Target, a pyridoxamine 5'-phosphate oxidase N-terminal domain-containing protein from Nitrososphaerota: MVQIKEDIIRLIIKQEHVVLVGSVSADGIPNISPRYVLGILENEKLLFADAFENKTFHNINAWPKVTAAVFDRDTQGGYQLKGDAEGQSDPKLISQAETRLKEFGIYEKPKKVWTLVVKEIFSLEPSAKSRYPFSPYYR

Starting antibody Fv: VH: QVQLVQSGAEVKKPGASVKVSCKASGYTSGLRFVNWVRQAPGQGLEWMGDIDVEDGDTQYDKKFQGRVTMTRDTSISTAYMELSRLRSDDTAVYYCARIFETRGRPFKMEVWGQGTTVTVSS VL: DIQMTQSPSFLSASVGDRVTITCRASQGFSLYLAWYQQKPEKAPKRLIYAIFKLDSGVPSRFSGSGSGTEFTLTISSLQPEDFATYYCQQYFSFPKTFGQGTKLEIK

The two are predicted to dock like this:
């Protein structure tokens, strides 16, 4: 597992806790939908939830591979966090997620509370504009 | 302008109970959670619990579990904190605080009551 | 439960100094960290939430940083009105917990 560094956390907060979650159906069809980051656990896991049985809910249940992306229009850069989504059943963590959803104005009880267990992190910076050392976001 | 007005100071004997009120005035839309925080003389801040005033859901610190009850009366925009089986070390100033909630903009505004002094002595 | 430990407990500094207060968590978390200022006989006032975000009306000399187990509050150029006690608070998990406080005195 990889650590979610302060600069990524700053960007998530700048984007008002919203990340774009990518998932894939059993048929290999990609889906992207926004989610609130409800928490970051041990700097390794993103907590999020599905309020409804939507495409993301069904895709993750079928195939748990997920990406979360956050992008900053001001710097034209961002990050992509890839890993596996794990369903959560701990009543304390579910209660925390419900409370956070209410704070974002979402009053529906979540159908599922997930953690994205982050395995890889990629910079989303165009190489033509970059002065950084080599980056792993080829492809 | 949102204001939180708490009930007045109280003097109690050990073994008694106290119920502190926290009344909101002004625009309260989006100020859904009421937190209760206490501060003993010369000491730091201690979170006791909170209540969602819309549905009554509560979370308590376990050191107060079984002694604290947080309630609300939405018809008069008032939250309550009741602490039972009082001890001398419950002497403190008790604060209520409300956190503003909005879609996509959590924690934008925080409002505190003036505090309620509770003295527990023989 | 997540315990928050502040350092230093007491700090004396001159107007214009850069001041840093540190909070350490017993368990790593992120996002839900706040800093409070409390003046004598007043209710606490939130300065910073979400580790980095200034509350409305808070001067830009205040800033926050950190993640995981270590968080800092910085005052870049200390002013006379900054005499107060400062608390961090984690509001990531229940119970929410405060640090023990840092009393800042202006020389």
């Amino acid at each position: 597992m990889v650590q979610i560094k302060e600069d990524i956390i700053r960007l998530i907060i700048k984007q008002e806790h919203v990340v774009l979650v990518g998932s894939v159906s059993a048929d290999g069809i990609p889906n992207i939908s926004p989610r609130y980051v409800l928490g970051i656990l041990e700097n390794e896991k993103l907590l999020f939830a599905d309020a409804f049985e939507n495409k993301t809910f069904h895709n993750i249940n079928a195939w748990p591979k997920v990406t979360a992306a956050v992008f900053d229009r001001d710097t034209q850069g961002g990050y992509q966090l890839k890993g596996d989504a794990e369903g959560q059943s701990d009543p304390k963590l579910i209660s925390q997620a419900e409370t956070r959803l209410k704070e974002f104005g979402i009053y529906e009880k979540p159908k599922k509370v997930w953690t994205l267990v982050v395995k890889e992190i990629f910079s989303l910076e165009p190489s033509a504009k970059s002065r950084y050392p080599f980056s792993p976001y080829y492809r | 302008q949102v204001q939180l007005v708490q009930s007045g100071a109280e003097v109690k004997k050990p073994g008694a109970s106290v119920k502190v009120s926290c009344k909101a005035s002004g625009y309260t839309s989006g100020l859904r959670f009421v937190n209760w925080v206490r501060q003993a003389p010369g000491q730091g801040l201690e979170w006791m619990g909170d209540i969602d005033v819309e549905d009554g859901d509560t979370q308590y610190d376990k050191k107060f579990q079984g002694r604290v009850t947080m309630t609300r009366d939405t018809s008069i925009s008032t939250a309550y904190m009741e602490l039972s089986r009082l001890r001398s070390d419950d002497t403190a100033v008790y604060y209520c605080a409300r956190i503003f909630e909005t879609r996509g903009r959590p924690f934008k505004m925080e409002v505190w009551g003036q505090g309620t002094t509770v003295t527990v002595s023989s | 439960d997540i315990q928050m430990t502040q350092s230093p407990s007491f700090l004396s500094a001159s107007v214009g100094d850069r001041v840093t207060i540190t909070c350490r968590a017993s368990q790593g978390f992120s996002l839900y960290l706040a800093w409070y200022q409390q003046k004598p006989e007043k209710a606490p006032k939130r300065l910073i939430y979400a580790i980095f975000k200034l509350d409305s009306g808070v001067p830009s000399r205040f800033s926050g940083s950190g993640s995981g187990t270590e968080f800092t509050l910085t005052i870049s150029s200390l002013q006379p009105e900054d005499f107060a006690t400062y608390y961090c608070q984690q509001y990531f998990s229940f119970p929410k917990t405060f640090g023990q406080g840092t009393k800042l005195e202006i020389k």

All structures and binding outcomes described here were computed rather than measured.

## Round 1

Heavy chain (HC) p.Gly104Lys was paired with light chain (LC) p.Phe92Thr, each chain being numbered sequentially. The HC Gly104 backbone had hydrogen-bonded to target Tyr36. LC Phe92 had rested against target Gly39 and Leu41, with backbone hydrogen bonds to Gln96 and Arg100.

The variant was predicted to associate about as readily as the parent sequence (the best design so far), which was kept. Lys104 found no stable partner and Thr92 only grazed the target. A new hydrogen bond from LC Ser30 to target Asn43 may have offset the losses.

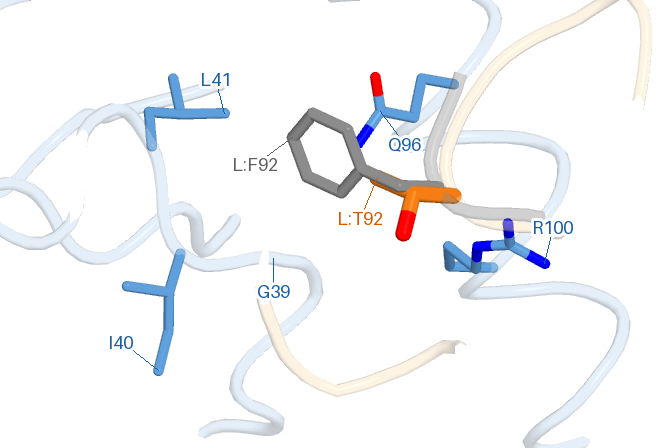
LC p.Phe92Thr near target Gly39, Leu41, Gln96 and Arg100, with the old side chain gray, the new one orange and target residues blue. Each close-up shows one of several predicted models, with close polar atoms joined by dashes; only those that persist from model to model count as bonds in the text.

## Round 2

HC p.Gly104Glu replaced the glycine bonded to target Tyr36, while LC p.Phe52Asp removed a ring lying against target Glu6, Ile9, Arg10 and Ile13.

Predicted affinity was far lower than for the parent sequence, and both mutations were dropped. No reliable pose emerged. Placing a carboxylate against a partly hydrophobic helix face was a plausible cause, although neither mutation was tested alone.

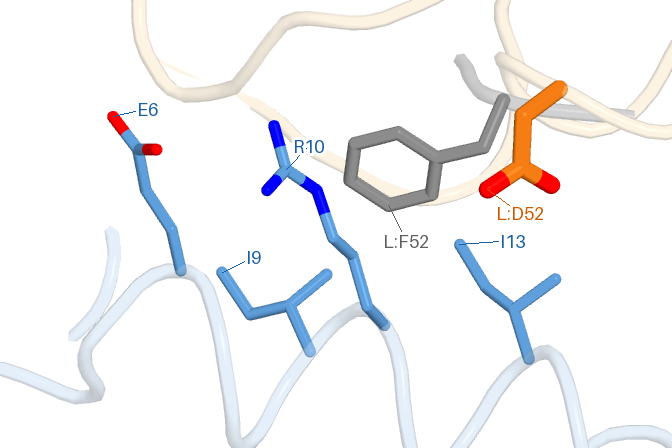
LC p.Phe52Asp beside target Glu6, Ile9, Arg10 and Ile13.

## Round 3

HC p.Gly104Arg changed the same partner of target Tyr36, and LC p.Gly28Ala altered a residue that only brushed target Glu42.

With both in place, modelled binding was much as before, so the parent sequence stayed. Arg104 made no lasting contact, and Ala28 remained marginal. As in round 1, the bond to target Tyr36 appeared dispensable.

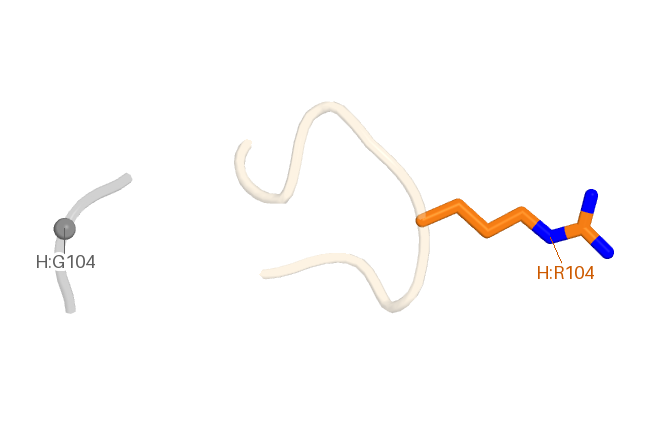
HC p.Gly104Arg, with the old binder laid onto the new pose and no target residue near enough to draw.

## Round 4

HC p.Pro106Ala accompanied LC p.Tyr32Leu. The proline had leaned on target Glu103 and Phe104. The tyrosine had contacted target Leu38 and Arg100 and hydrogen-bonded to the Leu38 backbone.

Neither the variant nor the parent sequence was the clearly better predicted binder, and the parent was retained. Ala106 had no steady contact, while Leu32, lacking a polar side chain, kept only the packing against target Arg100. The contacts did not explain why these losses cost so little.

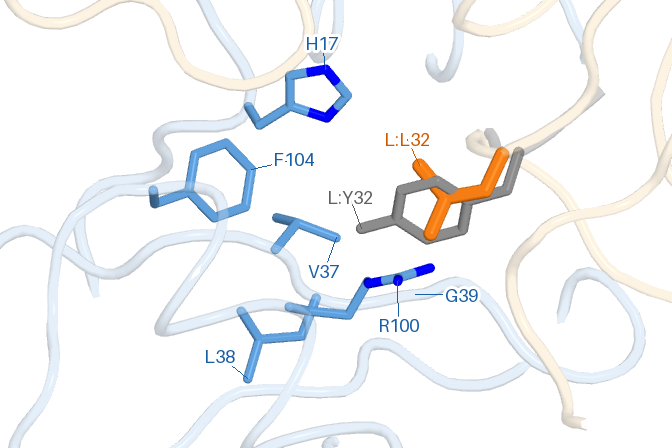
LC p.Tyr32Leu near target Leu38, Arg100 and Phe104.

## Round 5

HC p.Asp55Glu lengthened a residue salt-bridged to target Lys102. LC p.Leu31Ile reshaped one nestled among target Ile13, His17, Gly39 and Ile40.

The variant was expected to associate about as readily as the parent sequence and was not carried forward. Glu55 preserved the salt bridge, and Ile31 lost only target His17. Conserving charge and hydrophobicity probably sufficed.

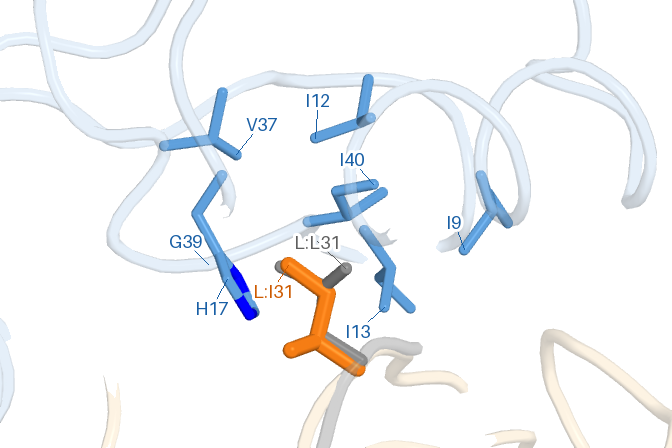
LC p.Leu31Ile among target Ile13, His17, Gly39 and Ile40.

## Round 6

LC p.Tyr32Gln was combined with LC p.Phe94Arg. Tyr32 had engaged target Leu38 and Arg100, while Phe94 had lain against target Thr99, its backbone bonded to Lys92.

Computed affinity was higher, and this variant became the parent sequence. Gln32 retained the hydrogen bond to the target Leu38 backbone and the packing against Arg100. Arg94 kept its predecessor's contacts and added a hydrogen bond to target Thr99, while LC Ser30 gained one to target Asn43. The extra polar contacts may have helped, but the credit could not be divided between the mutations.

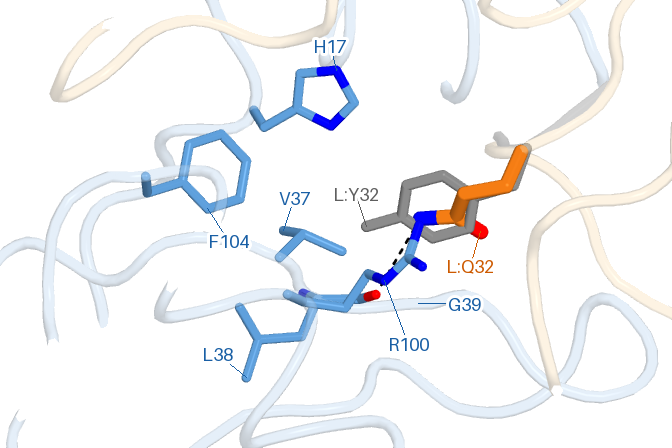
LC p.Tyr32Gln near target Leu38, Gly39 and Arg100.

## Round 7

LC p.Phe92Tyr added a hydroxyl to the ring resting on target Gly39 and Leu41.

With this mutation, the Fv was predicted to bind more loosely, so Phe92 stayed. Tyr92 contacted target Leu41 and Gln96 and made backbone hydrogen bonds to Gln96 and Arg100, but left Gly39. LC Gly28 also lost its backbone pairing with target Glu42. Accommodating the hydroxyl may have disturbed the fit along the target strand.

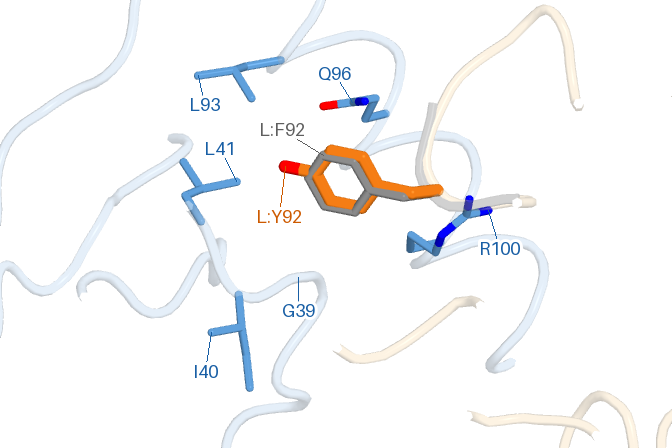
LC p.Phe92Tyr beside target Gly39, Leu41, Gln96 and Arg100.

## Round 8

HC p.Phe107Ile came with LC p.Ile51Tyr. Phe107 had pressed against target Glu103, whereas Ile51 had scarcely reached target Ile9.

Of the two designs, the parent sequence was by far the better predicted binder and was kept. Ile107 made no stable contact, Tyr51 lay against target Glu6, Ile9 and Ile13, and LC Leu31 lost target His17. The missing HC ring, crowding by the new tyrosine, or both could have been responsible.

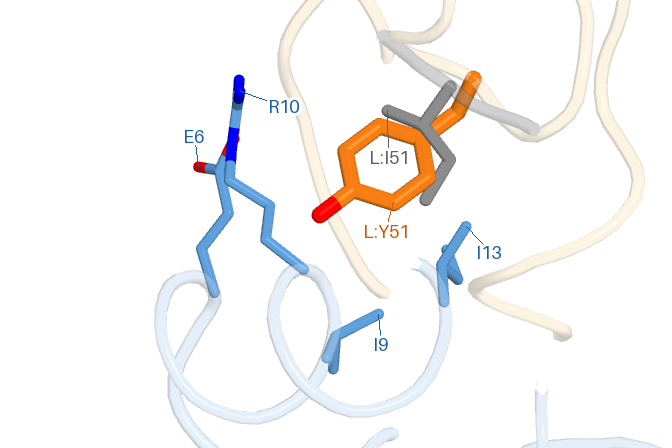
LC p.Ile51Tyr beside target Glu6, Ile9, Arg10 and Ile13.

## Round 9

LC p.Phe92Met put a flexible side chain in place of the ring on target Gly39 and Leu41.

The variant was modelled as associating less readily than the parent sequence and was set aside. Met92 touched target Gly39 and formed a backbone hydrogen bond to Arg100, but missed Leu41. Covering both strand residues seemed useful in this parent, although threonine had been tolerated in the paired change to the starting design.

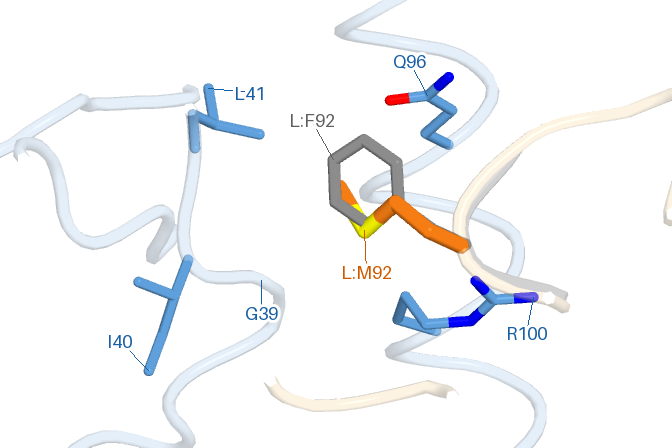
LC p.Phe92Met near target Gly39, Leu41 and Arg100.

## Round 10

HC p.Phe33His changed a ring packed against target Thr99 and Lys102.

Predicted affinity fell below that of the parent sequence, which stood. His33 only skimmed those residues, and LC Arg94 lost its packing against target Thr99. The smaller, more polar ring probably covered this helix surface less well.

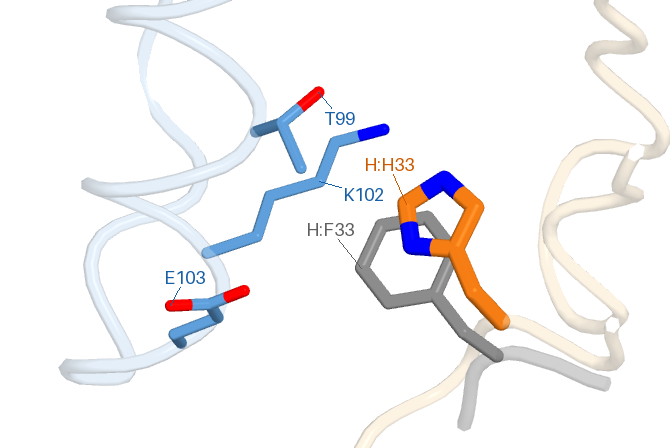
HC p.Phe33His beside target Thr99, Lys102 and Glu103.

## Round 11

HC p.Glu101Thr replaced an acidic residue that had lain against target Glu103.

With threonine there, the Fv was predicted to bind more tightly, and the mutation entered the parent sequence. Thr101 hardly touched target Glu103, and no new contacts appeared. Relief of repulsion between two carboxylates was a likely explanation.

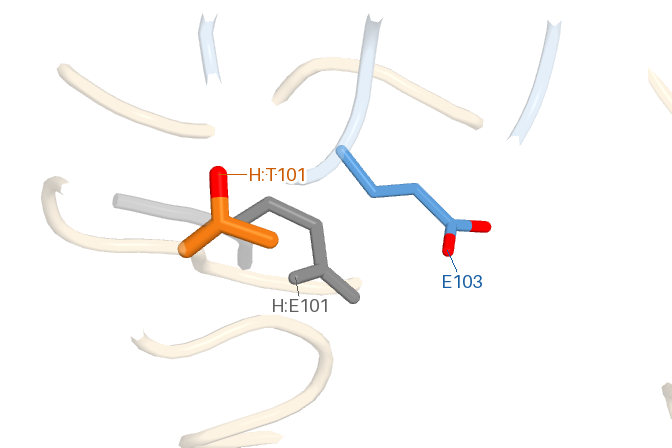
HC p.Glu101Thr beside target Glu103.

## Round 12

LC p.Ser30Phe and LC p.Leu31Thr were made together. Ser30 had contacted target Ile9 and Ile40, paired with the Ile40 backbone and hydrogen-bonded to Asn43. Leu31 had sat among target Ile13, His17, Val37, Gly39 and Ile40.

Of the two designs, the parent sequence was much the better modelled binder and was retained. The pose shifted, with Phe30 occupying much of the leucine's former site and Thr31 hydrogen-bonding to target His17. Despite new HC contacts, LC hydrogen bonds to the target backbone at Leu38, Ile40 and Glu42 disappeared. The pair probably pushed the loop out of register with the strand.

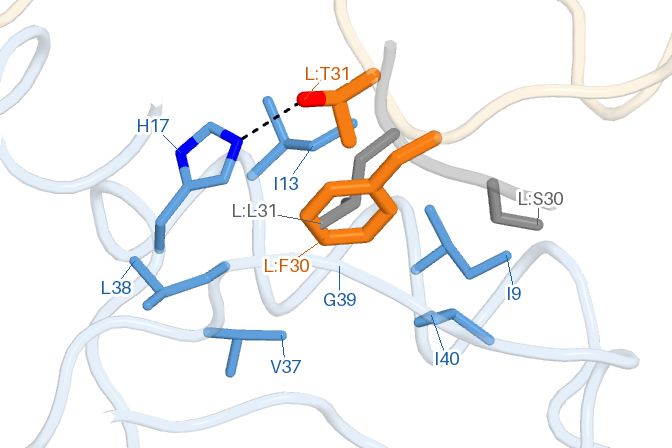
LC p.Ser30Phe and p.Leu31Thr near target Ile13, His17, Val37 and Ile40.

## Round 13

LC p.Lys96Tyr replaced a lysine with no consistent target contact.

The variant was predicted to associate more readily and became the parent sequence. Tyr96 hydrogen-bonded to target Arg100. LC Phe92 lost its backbone bond to that arginine but gained packing against target Ile40 and Gln96. A neutral hydrogen-bonding partner probably suited the arginine better than a nearby positive charge.

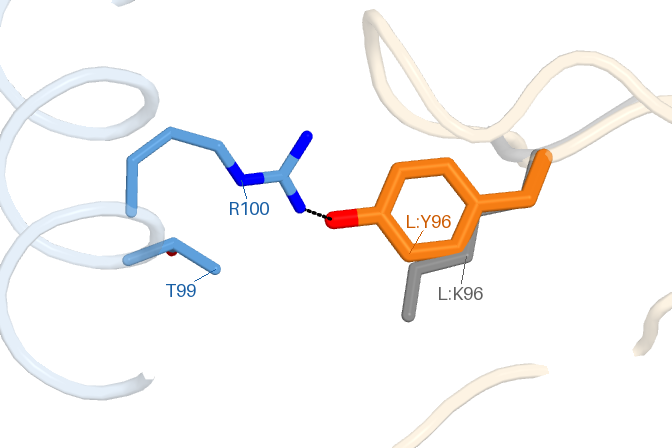
LC p.Lys96Tyr beside target Thr99 and Arg100.

## Round 14

LC p.Arg94Tyr changed the residue that both packed against and hydrogen-bonded to target Thr99.

Computed affinity was far lower than for the parent sequence, so Arg94 stayed. Tyr94 made only glancing contact with the threonine. Arginine's flexible reach and hydrogen-bond donors apparently suited this site, where phenylalanine's ring had offered only packing.

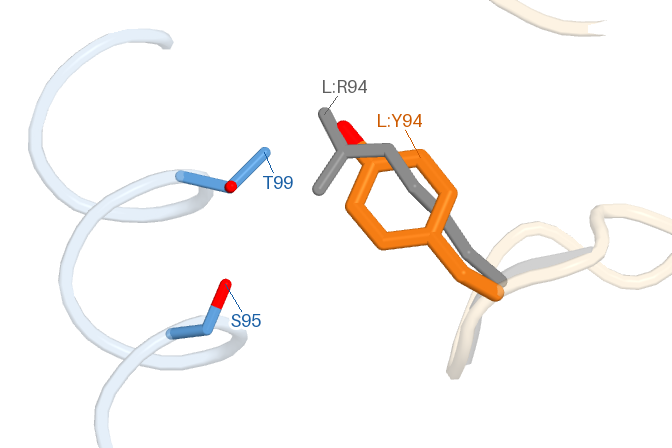
LC p.Arg94Tyr beside target Ser95 and Thr99.

## Final design

The best design carried HC p.Glu101Thr with LC p.Tyr32Gln, p.Phe94Arg and p.Lys96Tyr, and was predicted to bind far better than the start, with a confidently modelled interface.

Final sequence: VH: QVQLVQSGAEVKKPGASVKVSCKASGYTSGLRFVNWVRQAPGQGLEWMGDIDVEDGDTQYDKKFQGRVTMTRDTSISTAYMELSRLRSDDTAVYYCARIFTTRGRPFKMEVWGQGTTVTVSS VL: DIQMTQSPSFLSASVGDRVTITCRASQGFSLQLAWYQQKPEKAPKRLIYAIFKLDSGVPSRFSGSGSGTEFTLTISSLQPEDFATYYCQQYFSRPYTFGQGTKLEIK

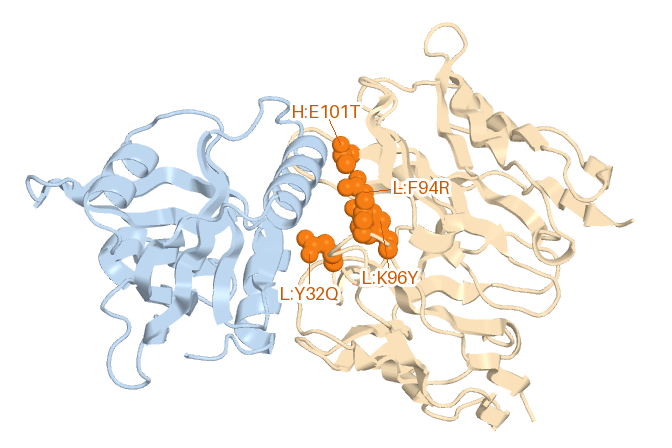
The final complex, with the target pale blue, the binder pale orange and side chains differing from the start as orange spheres.

Along the target helix bearing Thr99 to Glu103, the predictions favored arginine at LC 94, tyrosine at LC 96, phenylalanine at HC 33 and neutral threonine at HC 101. Acidic HC 52 and 55 paired with target Lys102.

Along the target strand from Leu38 to Leu41, they favored phenylalanine at LC 92. Paired mutations also pointed, less certainly, to small, polar LC Ser30, aliphatic LC 31 and hydrogen-bonding LC Gln32, and to keeping the rings of LC Phe52 on the target's N-terminal helix and HC Phe107 on target Glu103.

The predictions argued against like charges beside target Arg100 or Glu103, tyrosine at LC 92 or 94, methionine at LC 92 and histidine at HC 33. Added bulk at LC 30 or 51 was also suspect, even where it created new contacts.